Researcher: The target is succinate dehydrogenase from Rhodobacterales: MRLAVVLLAITSLLGCTTAQKDEFARNAAKSATSKVLVERYPGLPLEPAVNCVIDNANSTQILALATDSVTGPTESTVQIVSGILQKPETVQCLGVAAGQLLLGSRI

The starting binder is this nanobody: EVQLVESGGGLVQPGGSLRLSCAASRFSISFLHMGWFRQAPGQEREFVALITRSGSSTDYEDSAKGRFTISRDNAKNTVYLQMNSLKPEDTGVYFCAAGLFLEIRYGGYAYWGQGTQVTVSS

A model of the two together, with the target as the first chain:
């Protein structure tokens, strides 16, 4: 194999990882959030609730939730999700998302 | 835009009745616990009534029991407070509250309406 091909492969891997890491972190955070919501908040519409939690989380909370998706939810995970759900912005987000689904099905 | 809008307040004589409505616009209440609170001048906002998201359970402050009825109509995206046998001590601004947690009973973590004035005066 030629040295130039190896060099291109290495630079391609390094150049693309930042966007993939952000997407991976958000998806991992959604997984941890989903587990908390299923266990502690049954009766919420799961997908809208997960999305609203993640959309109202800061970057530190996203990272913490992503880390917990590997180890499983802990009391710290529950406290992060609960804290975000306590925000009026999160309640509004969920109500809007659920209302849009209902409007869409009527059309 | 996204709002809880209370209506049905007014001036009424003691022993009278009022029906308060809280309509949500651009905002589904179907999986939210809903409550009513009141605030008299110079006082803290006080719990009046709560209804769970399914409508299966209600709770009232002691003086409201037997006089007030909370109800919800998720198809109309509205919650109601029927107030009978009104007393001067029921006077205040009545607020609708929506929340994901039953802690809204204590005023915690709630999305609030703007309020409607109820005055019970002879």
């Amino acid at each position: 194999m030629r040295l130039a091909v190896v060099l291109l492969a290495i630079t391609s891997l390094l150049g693309c990882t930042t966007a993939q890491k952000d997407e991976f972190a958000r998806n991992a955070a959604k997984s941890a959030t989903s587990k908390v919501l299923v266990e502690r908040y049954p009766g919420l519409p799961l997908e809208p609730a997960v999305n609203c939690v993640i959309d109202n989380a800061n970057s530190t909370q996203i990272l913490a939730l992503a880390t917990d998706s590997v180890t499983g939810p802990t009391e710290s995970t529950v406290q992060i999700v609960s804290g975000i759900l306590q925000k009026p912005e999160t309640v509004q987000c969920l109500g809007v998302a659920a209302g849009q689904l209902l409007l869409g099905s009527r059309i | 835009e996204v709002q809880l809008v209370e209506s049905g307040g007014g001036l009424v004589q003691p022993g009278g009745s009022l029906r308060l409505s809280c309509a949500a616009s651009r905002f589904s209440i179907s999986f939210l616990h809903m409550g009513w609170f009141r605030q008299a001048p110079g006082q803290e906002r006080e719990f009046v009534a709560l209804i769970t998201r399914s409508g299966s359970s209600t709770d009232y402050e002691d003086s409201a029991k037997g006089r007030f009825t909370i109800s919800r109509d998720n198809a109309k995206n509205t919650v109601y407070l029927q107030m009978n046998s009104l007393k001067p001590e029921d006077t205040g601004v009545y607020f609708c509250a929506a929340g994901l947690f039953l802690e809204i009973r204590y005023g915690g973590y709630a999305y609030w309406g703007q309020g409607t004035q109820v005055t019970v005066s002879s």

Modeller: All the structures and binding outcomes we discuss are computed predictions, and none is a measurement.

Researcher: Numbering sequentially along each chain, the first candidate changes the binder's CDR1 loop with Phe27 to Thr and Leu32 to Val. Phe27 rests against target Val91, Gln92 and Gly95, and Leu32 against Val91. Does it bind better?

Modeller: No, it is predicted to bind worse, with no reliable placement on the target. Both side chains shrink, so they may cover less of that target helix. The starting design remains our template, the best design so far.

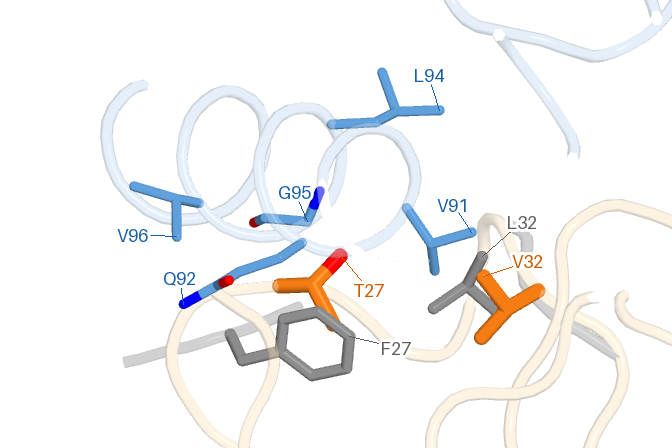
Phe27 to Thr and Leu32 to Val are overlaid on the template's pose, with old side chains gray, new ones orange, and target residues including Val91, Gln92 and Gly95 blue. Only one of the repeated predictions is pictured each time, with dashes for its possible hydrogen bonds; the text goes by what most predictions agree on, which may be fewer bonds.

Researcher: Take Phe27 to Leu with Tyr109 to Gln. Phe27 lies on that helix, while Tyr109, in CDR3, meets target Gln86. Is binding tighter than the template's?

Modeller: No, modelled binding is weaker, and the new contacts are uncertain. Each mutation removes a flat aromatic surface, and either loss could be responsible.

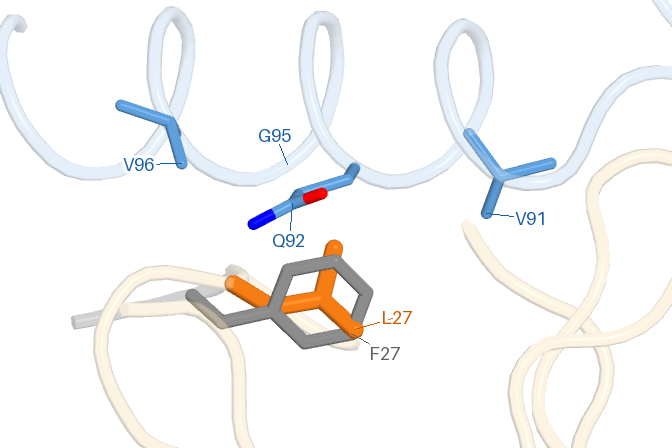
Phe27 to Leu is overlaid on the template's pose beside target Val91, Gln92 and Gly95.

Researcher: Now pair Phe27 to Val with Leu100 to Arg. Leu100, in CDR3, nestles among target Leu85, Val91 and Leu94. Harmful or helpful?

Modeller: Harmful in the prediction, which finds no dependable binding position. Burying arginine's charge in that hydrophobic patch is probably costly, though losing the Phe27 ring may matter too.

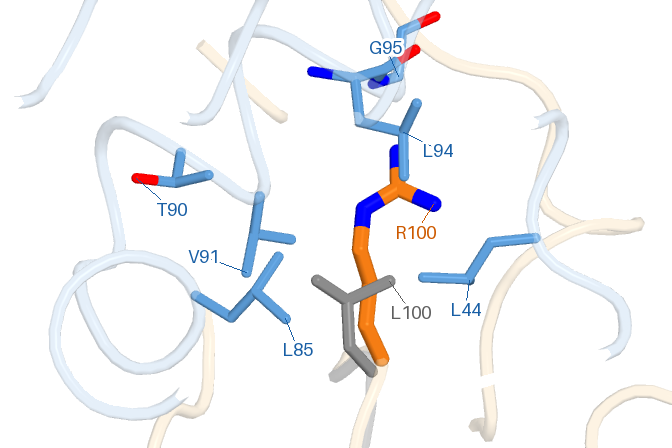
Leu100 to Arg is overlaid on the template's pose near target Leu85, Val91 and Leu94.

Researcher: What is the verdict on Phe101 to Trp with Tyr109 to Pro, both in CDR3? Phe101 contacts target Tyr41, Leu85 and Gln86, and Tyr109 shares Gln86.

Modeller: Detrimental, as computed, with the arrangement left unclear. Tryptophan may be too bulky, or proline may distort the loop while removing tyrosine's contact.

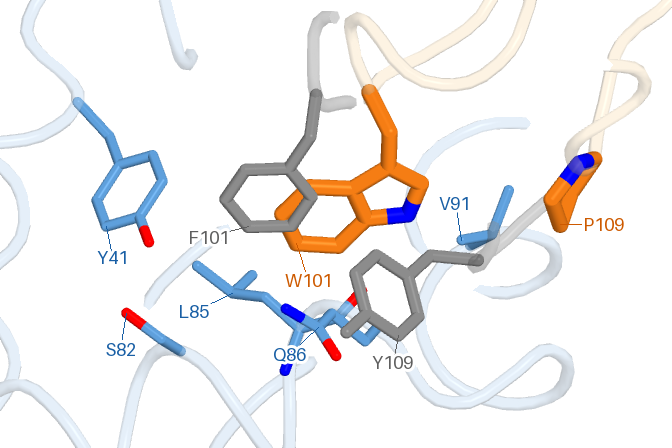
Phe101 to Trp and Tyr109 to Pro appear with target Tyr41, Leu85 and Gln86.

Researcher: Tell me whether Arg53 to Gln with Leu100 to Met affects binding. Arg53, in CDR2, grazes target Leu44, and Leu100 occupies the hydrophobic patch.

Modeller: It seems to: predicted binding weakens, and no trustworthy pose emerges. Flexible methionine may fit the patch less snugly than branched leucine, but its effect cannot be separated from the change at Arg53.

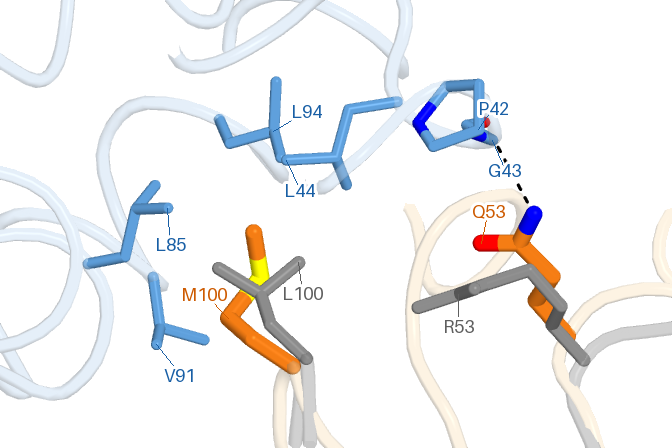
Leu100 to Met and Arg53 to Gln appear with target Leu44, Leu85, Val91 and Leu94.

Researcher: Ser30, in CDR1, has no consistent contact with the target. Does the nanobody bind better with Ser30 to Arg?

Modeller: Yes, it is predicted to bind better. Arg30 reaches target Leu102, so its long side chain may add some packing at the edge of the interface. This candidate becomes the template.

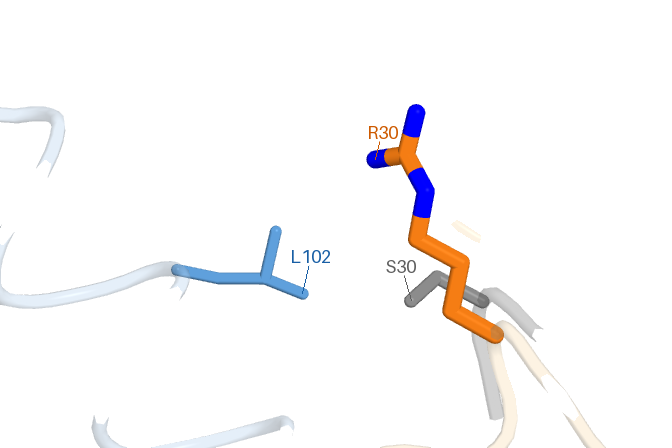
Ser30 to Arg appears with target Leu102.

Researcher: Consider Gly99 to Glu with Leu100 to Gly, in CDR3. Gly99 brushes target Val91, and Leu100 sits against Leu85, Val91 and Leu94. Does this bind more tightly than the template?

Modeller: No, computed binding is far weaker, without a credible placement. Glycine at 100 would leave the hydrophobic patch uncovered, and glutamate may crowd a charge against it.

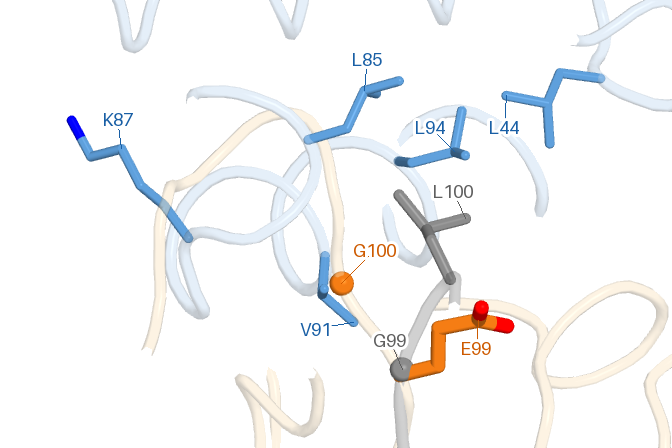
Leu100 to Gly and Gly99 to Glu are overlaid on the template's pose near target Leu85, Val91 and Leu94.

Researcher: Phe31, in CDR1, lies against target Leu44, Pro45 and Ala98. Is Phe31 to Arg harmful or helpful?

Modeller: Very harmful, according to the prediction, and the binder's position becomes uncertain. The ring spans nonpolar residues from a target loop and helix, a site that probably suits a charged, flexible side chain poorly.

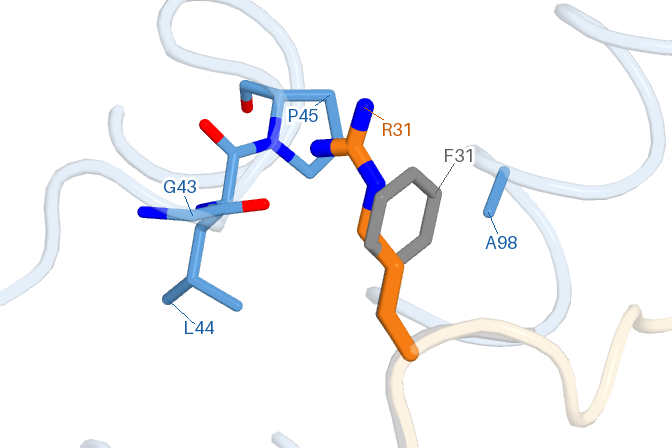
Phe31 to Arg is overlaid on the template's pose beside target Leu44, Pro45 and Ala98.

Researcher: Your verdict on Ser28 to Asn with Phe101 to Leu? Ser28, in CDR1, touches target Ala98 and forms a backbone-to-backbone hydrogen bond with Gly95. Phe101 currently meets target Tyr41, Ser82, Leu85 and Gln86.

Modeller: Beneficial, as modelled, and both mutations join the template. Asn28 and Leu101 keep those same contacts. Elsewhere, binder Leu100 gains contact with target Thr90, while binder Val2 loses target Val96. Leucine may let CDR3 settle more closely, but the contacts do not reveal which mutation helps.

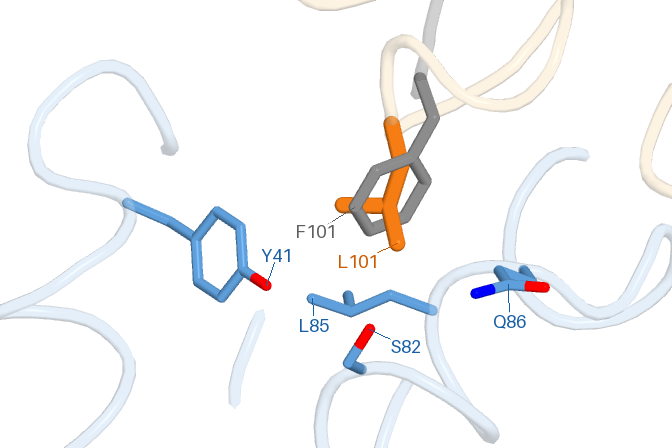
Phe101 to Leu appears with target Tyr41, Ser82, Leu85 and Gln86.

Researcher: Does Tyr109 to Ser with Ala110 to Gly affect binding? In CDR3, Tyr109 leans on target Gln86 and Ala110 just reaches Pro88.

Modeller: It seems to: predicted binding weakens greatly, with no well-defined complex. Serine may be too short to replace the ring's contact, and glycine could loosen the loop.

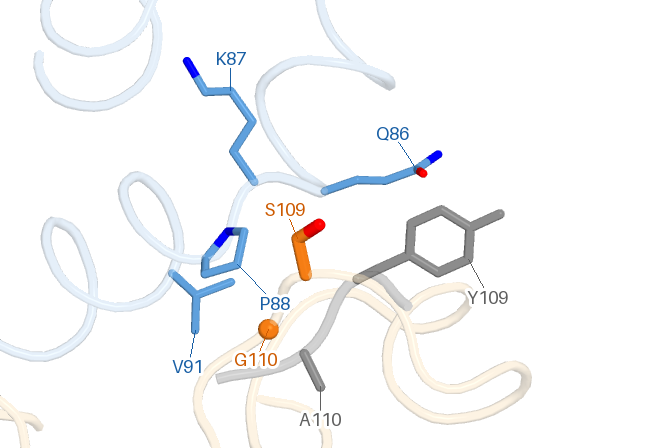
Tyr109 to Ser and Ala110 to Gly are overlaid on the template's pose near target Gln86 and Pro88.

Researcher: Take Arg30 to Ile in CDR1 and Glu103 to Asp in CDR3. In the current template, neither Arg30 nor Glu103 holds a stable target contact. Is binding better?

Modeller: Yes, it is predicted to be better, and both are carried forward. Ile30 skims target Ala98, while Asp103 rests against target Gln86 and hydrogen-bonds to it. The shorter acid may position its carboxylate better, although neither mutation is assessed alone.

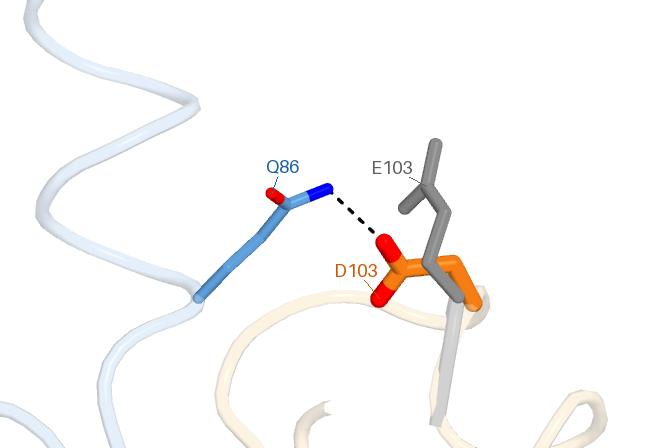
Glu103 to Asp appears with target Gln86.

Researcher: Binder Phe27 now lies over target Gly95 and Val96. Does the Phe27 to Tyr candidate bind more tightly?

Modeller: No, modelled binding is much weaker, and its contacts cannot be assigned reliably. Tyrosine adds only a hydroxyl, suggesting that this close fit against the helix lacks room or a partner for a polar group.

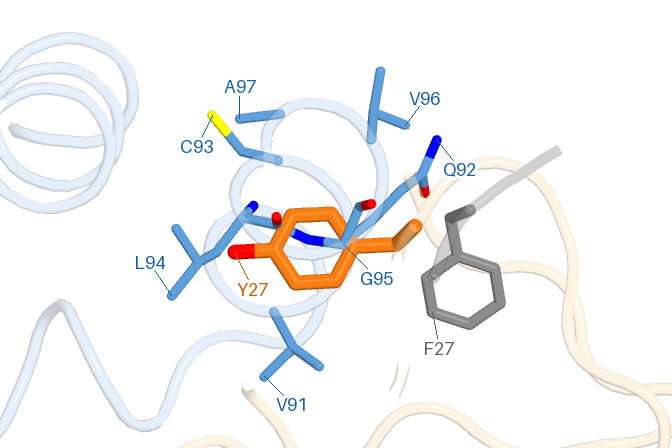
Phe27 to Tyr is overlaid on the template's pose beside target Gln92, Gly95 and Val96.

Researcher: Is Phe31 to Val with Tyr109 to Gly harmful or helpful? Phe31 covers target Pro45 and Ala98, and Tyr109 still meets Gln86.

Modeller: It is expected to be very harmful, and no convincing pose results. Removing rings from both CDR1 and CDR3 probably costs packing at separate sites, in unknown proportions.

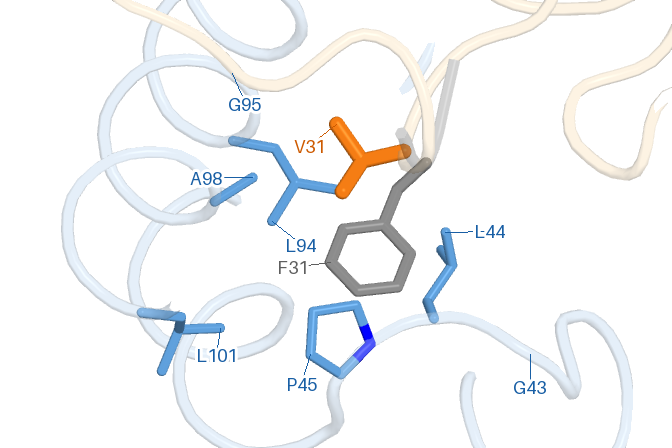
Phe31 to Val is overlaid on the template's pose near target Pro45 and Ala98.

Researcher: Binder Leu100 fits among target Leu85, Thr90, Val91 and Leu94. Verdict on Leu100 to Phe?

Modeller: Strongly detrimental in the prediction, with no settled placement. Phenylalanine is also hydrophobic, so shape is the likely problem: a rigid ring may not fit where leucine does.

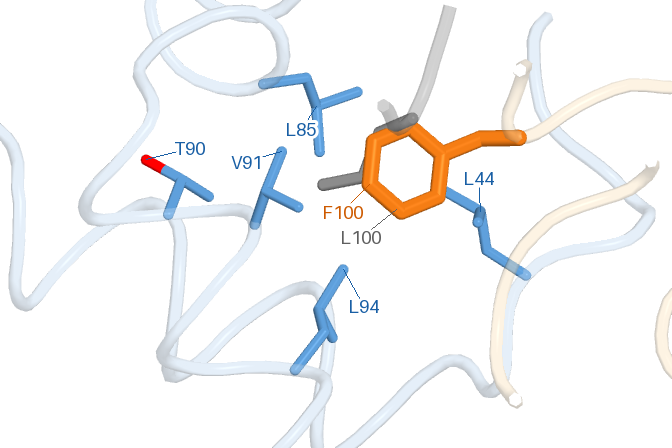
Leu100 to Phe appears with target Leu85, Thr90, Val91 and Leu94.

Researcher: Tell me whether Phe27 to Asn with Leu100 to Tyr affects binding. Phe27 covers target Gly95 and Val96, and Leu100 fills the site just described.

Modeller: It appears to: computed binding falls sharply, leaving the geometry unresolved. Asparagine puts a small polar group on a nonpolar surface, and tyrosine may overfill leucine's site. Either could account for the loss.

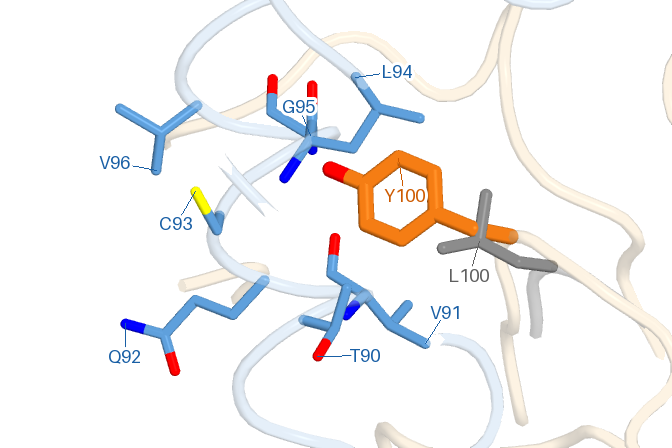
Leu100 to Tyr is overlaid on the template's pose near target Thr90, Val91 and Leu94.

Researcher: Does the nanobody bind better with Arg26 to Gly and Leu101 to Ser? Arg26, in CDR1, lightly touches target Val96. Binder Leu101 contacts target Tyr41, Ser82, Leu85 and Gln86.

Modeller: No, it is predicted to bind worse. Gly26 keeps that light touch, but Ser101 only grazes Gln86. Binder Asp103 loses its hydrogen bond and packing with Gln86, and Leu100 loses target Thr90. Meanwhile, binder Leu102 gains target Arg40 and Tyr41, and binder Ala110 gains target Pro88. CDR3 seems to shift without making up for the missing leucine, though Gly26 may also contribute.

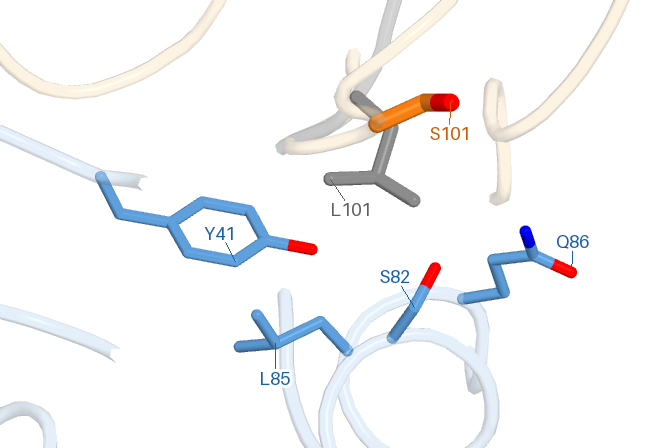
Leu101 to Ser appears with target Tyr41, Ser82, Leu85 and Gln86.

Researcher: With Phe31 to Met, replacing the ring against target Pro45 and Ala98, is binding tighter than the template's?

Modeller: No, predicted binding is far weaker. Met31 keeps Pro45 but loses Ala98, suggesting that a slender hydrophobic chain cannot bridge the target's loop and helix as the broad ring does.

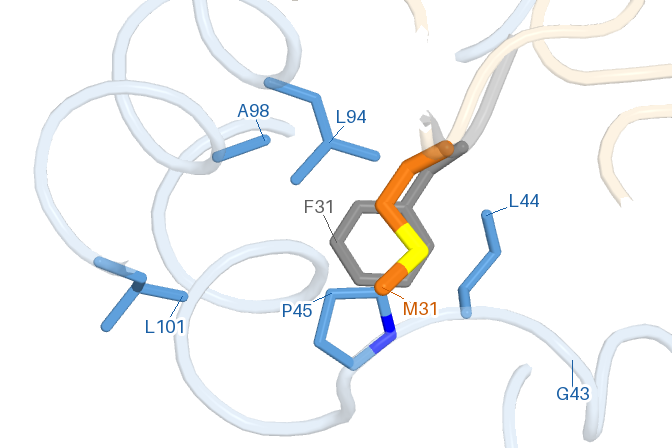
Phe31 to Met appears with target Leu44, Pro45 and Ala98.

Researcher: Which design is best overall?

Modeller: The template carrying Ser28 to Asn, Ser30 to Ile, Phe101 to Leu and Glu103 to Asp. It is predicted to bind far better than the start, with a confidently modelled interface. Its sequence is: EVQLVESGGGLVQPGGSLRLSCAASRFNIIFLHMGWFRQAPGQEREFVALITRSGSSTDYEDSAKGRFTISRDNAKNTVYLQMNSLKPEDTGVYFCAAGLLLDIRYGGYAYWGQGTQVTVSS

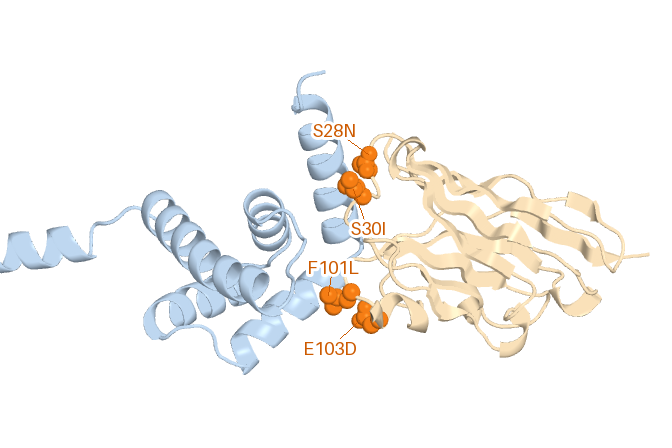
The whole final complex shows the target in pale blue and the binder in pale orange, with side chains that differ from the start as orange spheres.

Researcher: What does this target want from a binder?

Modeller: The predictions favor closely fitted hydrophobic side chains along its helical surface. Single mutations give the clearest support for binder Phe27 over target Gly95 and Val96, binder Phe31 between target Pro45 and Ala98, and binder Leu100 among target Leu85, Thr90, Val91 and Leu94.

Around target Gln86, they favor leucine at binder position 101, a hydrogen-bonding aspartate at 103 and tyrosine at 109, though that evidence comes from paired mutations. Binder position 28 keeps its backbone hydrogen bond to target Gly95 as either serine or asparagine, and peripheral position 30 accommodates quite different side chains.

The predictions argue against shrinking the central hydrophobic residues or giving them charged or polar groups. Even conservative substitutions, such as tyrosine at 27, methionine at 31 or phenylalanine at 100, bring large losses in predicted binding.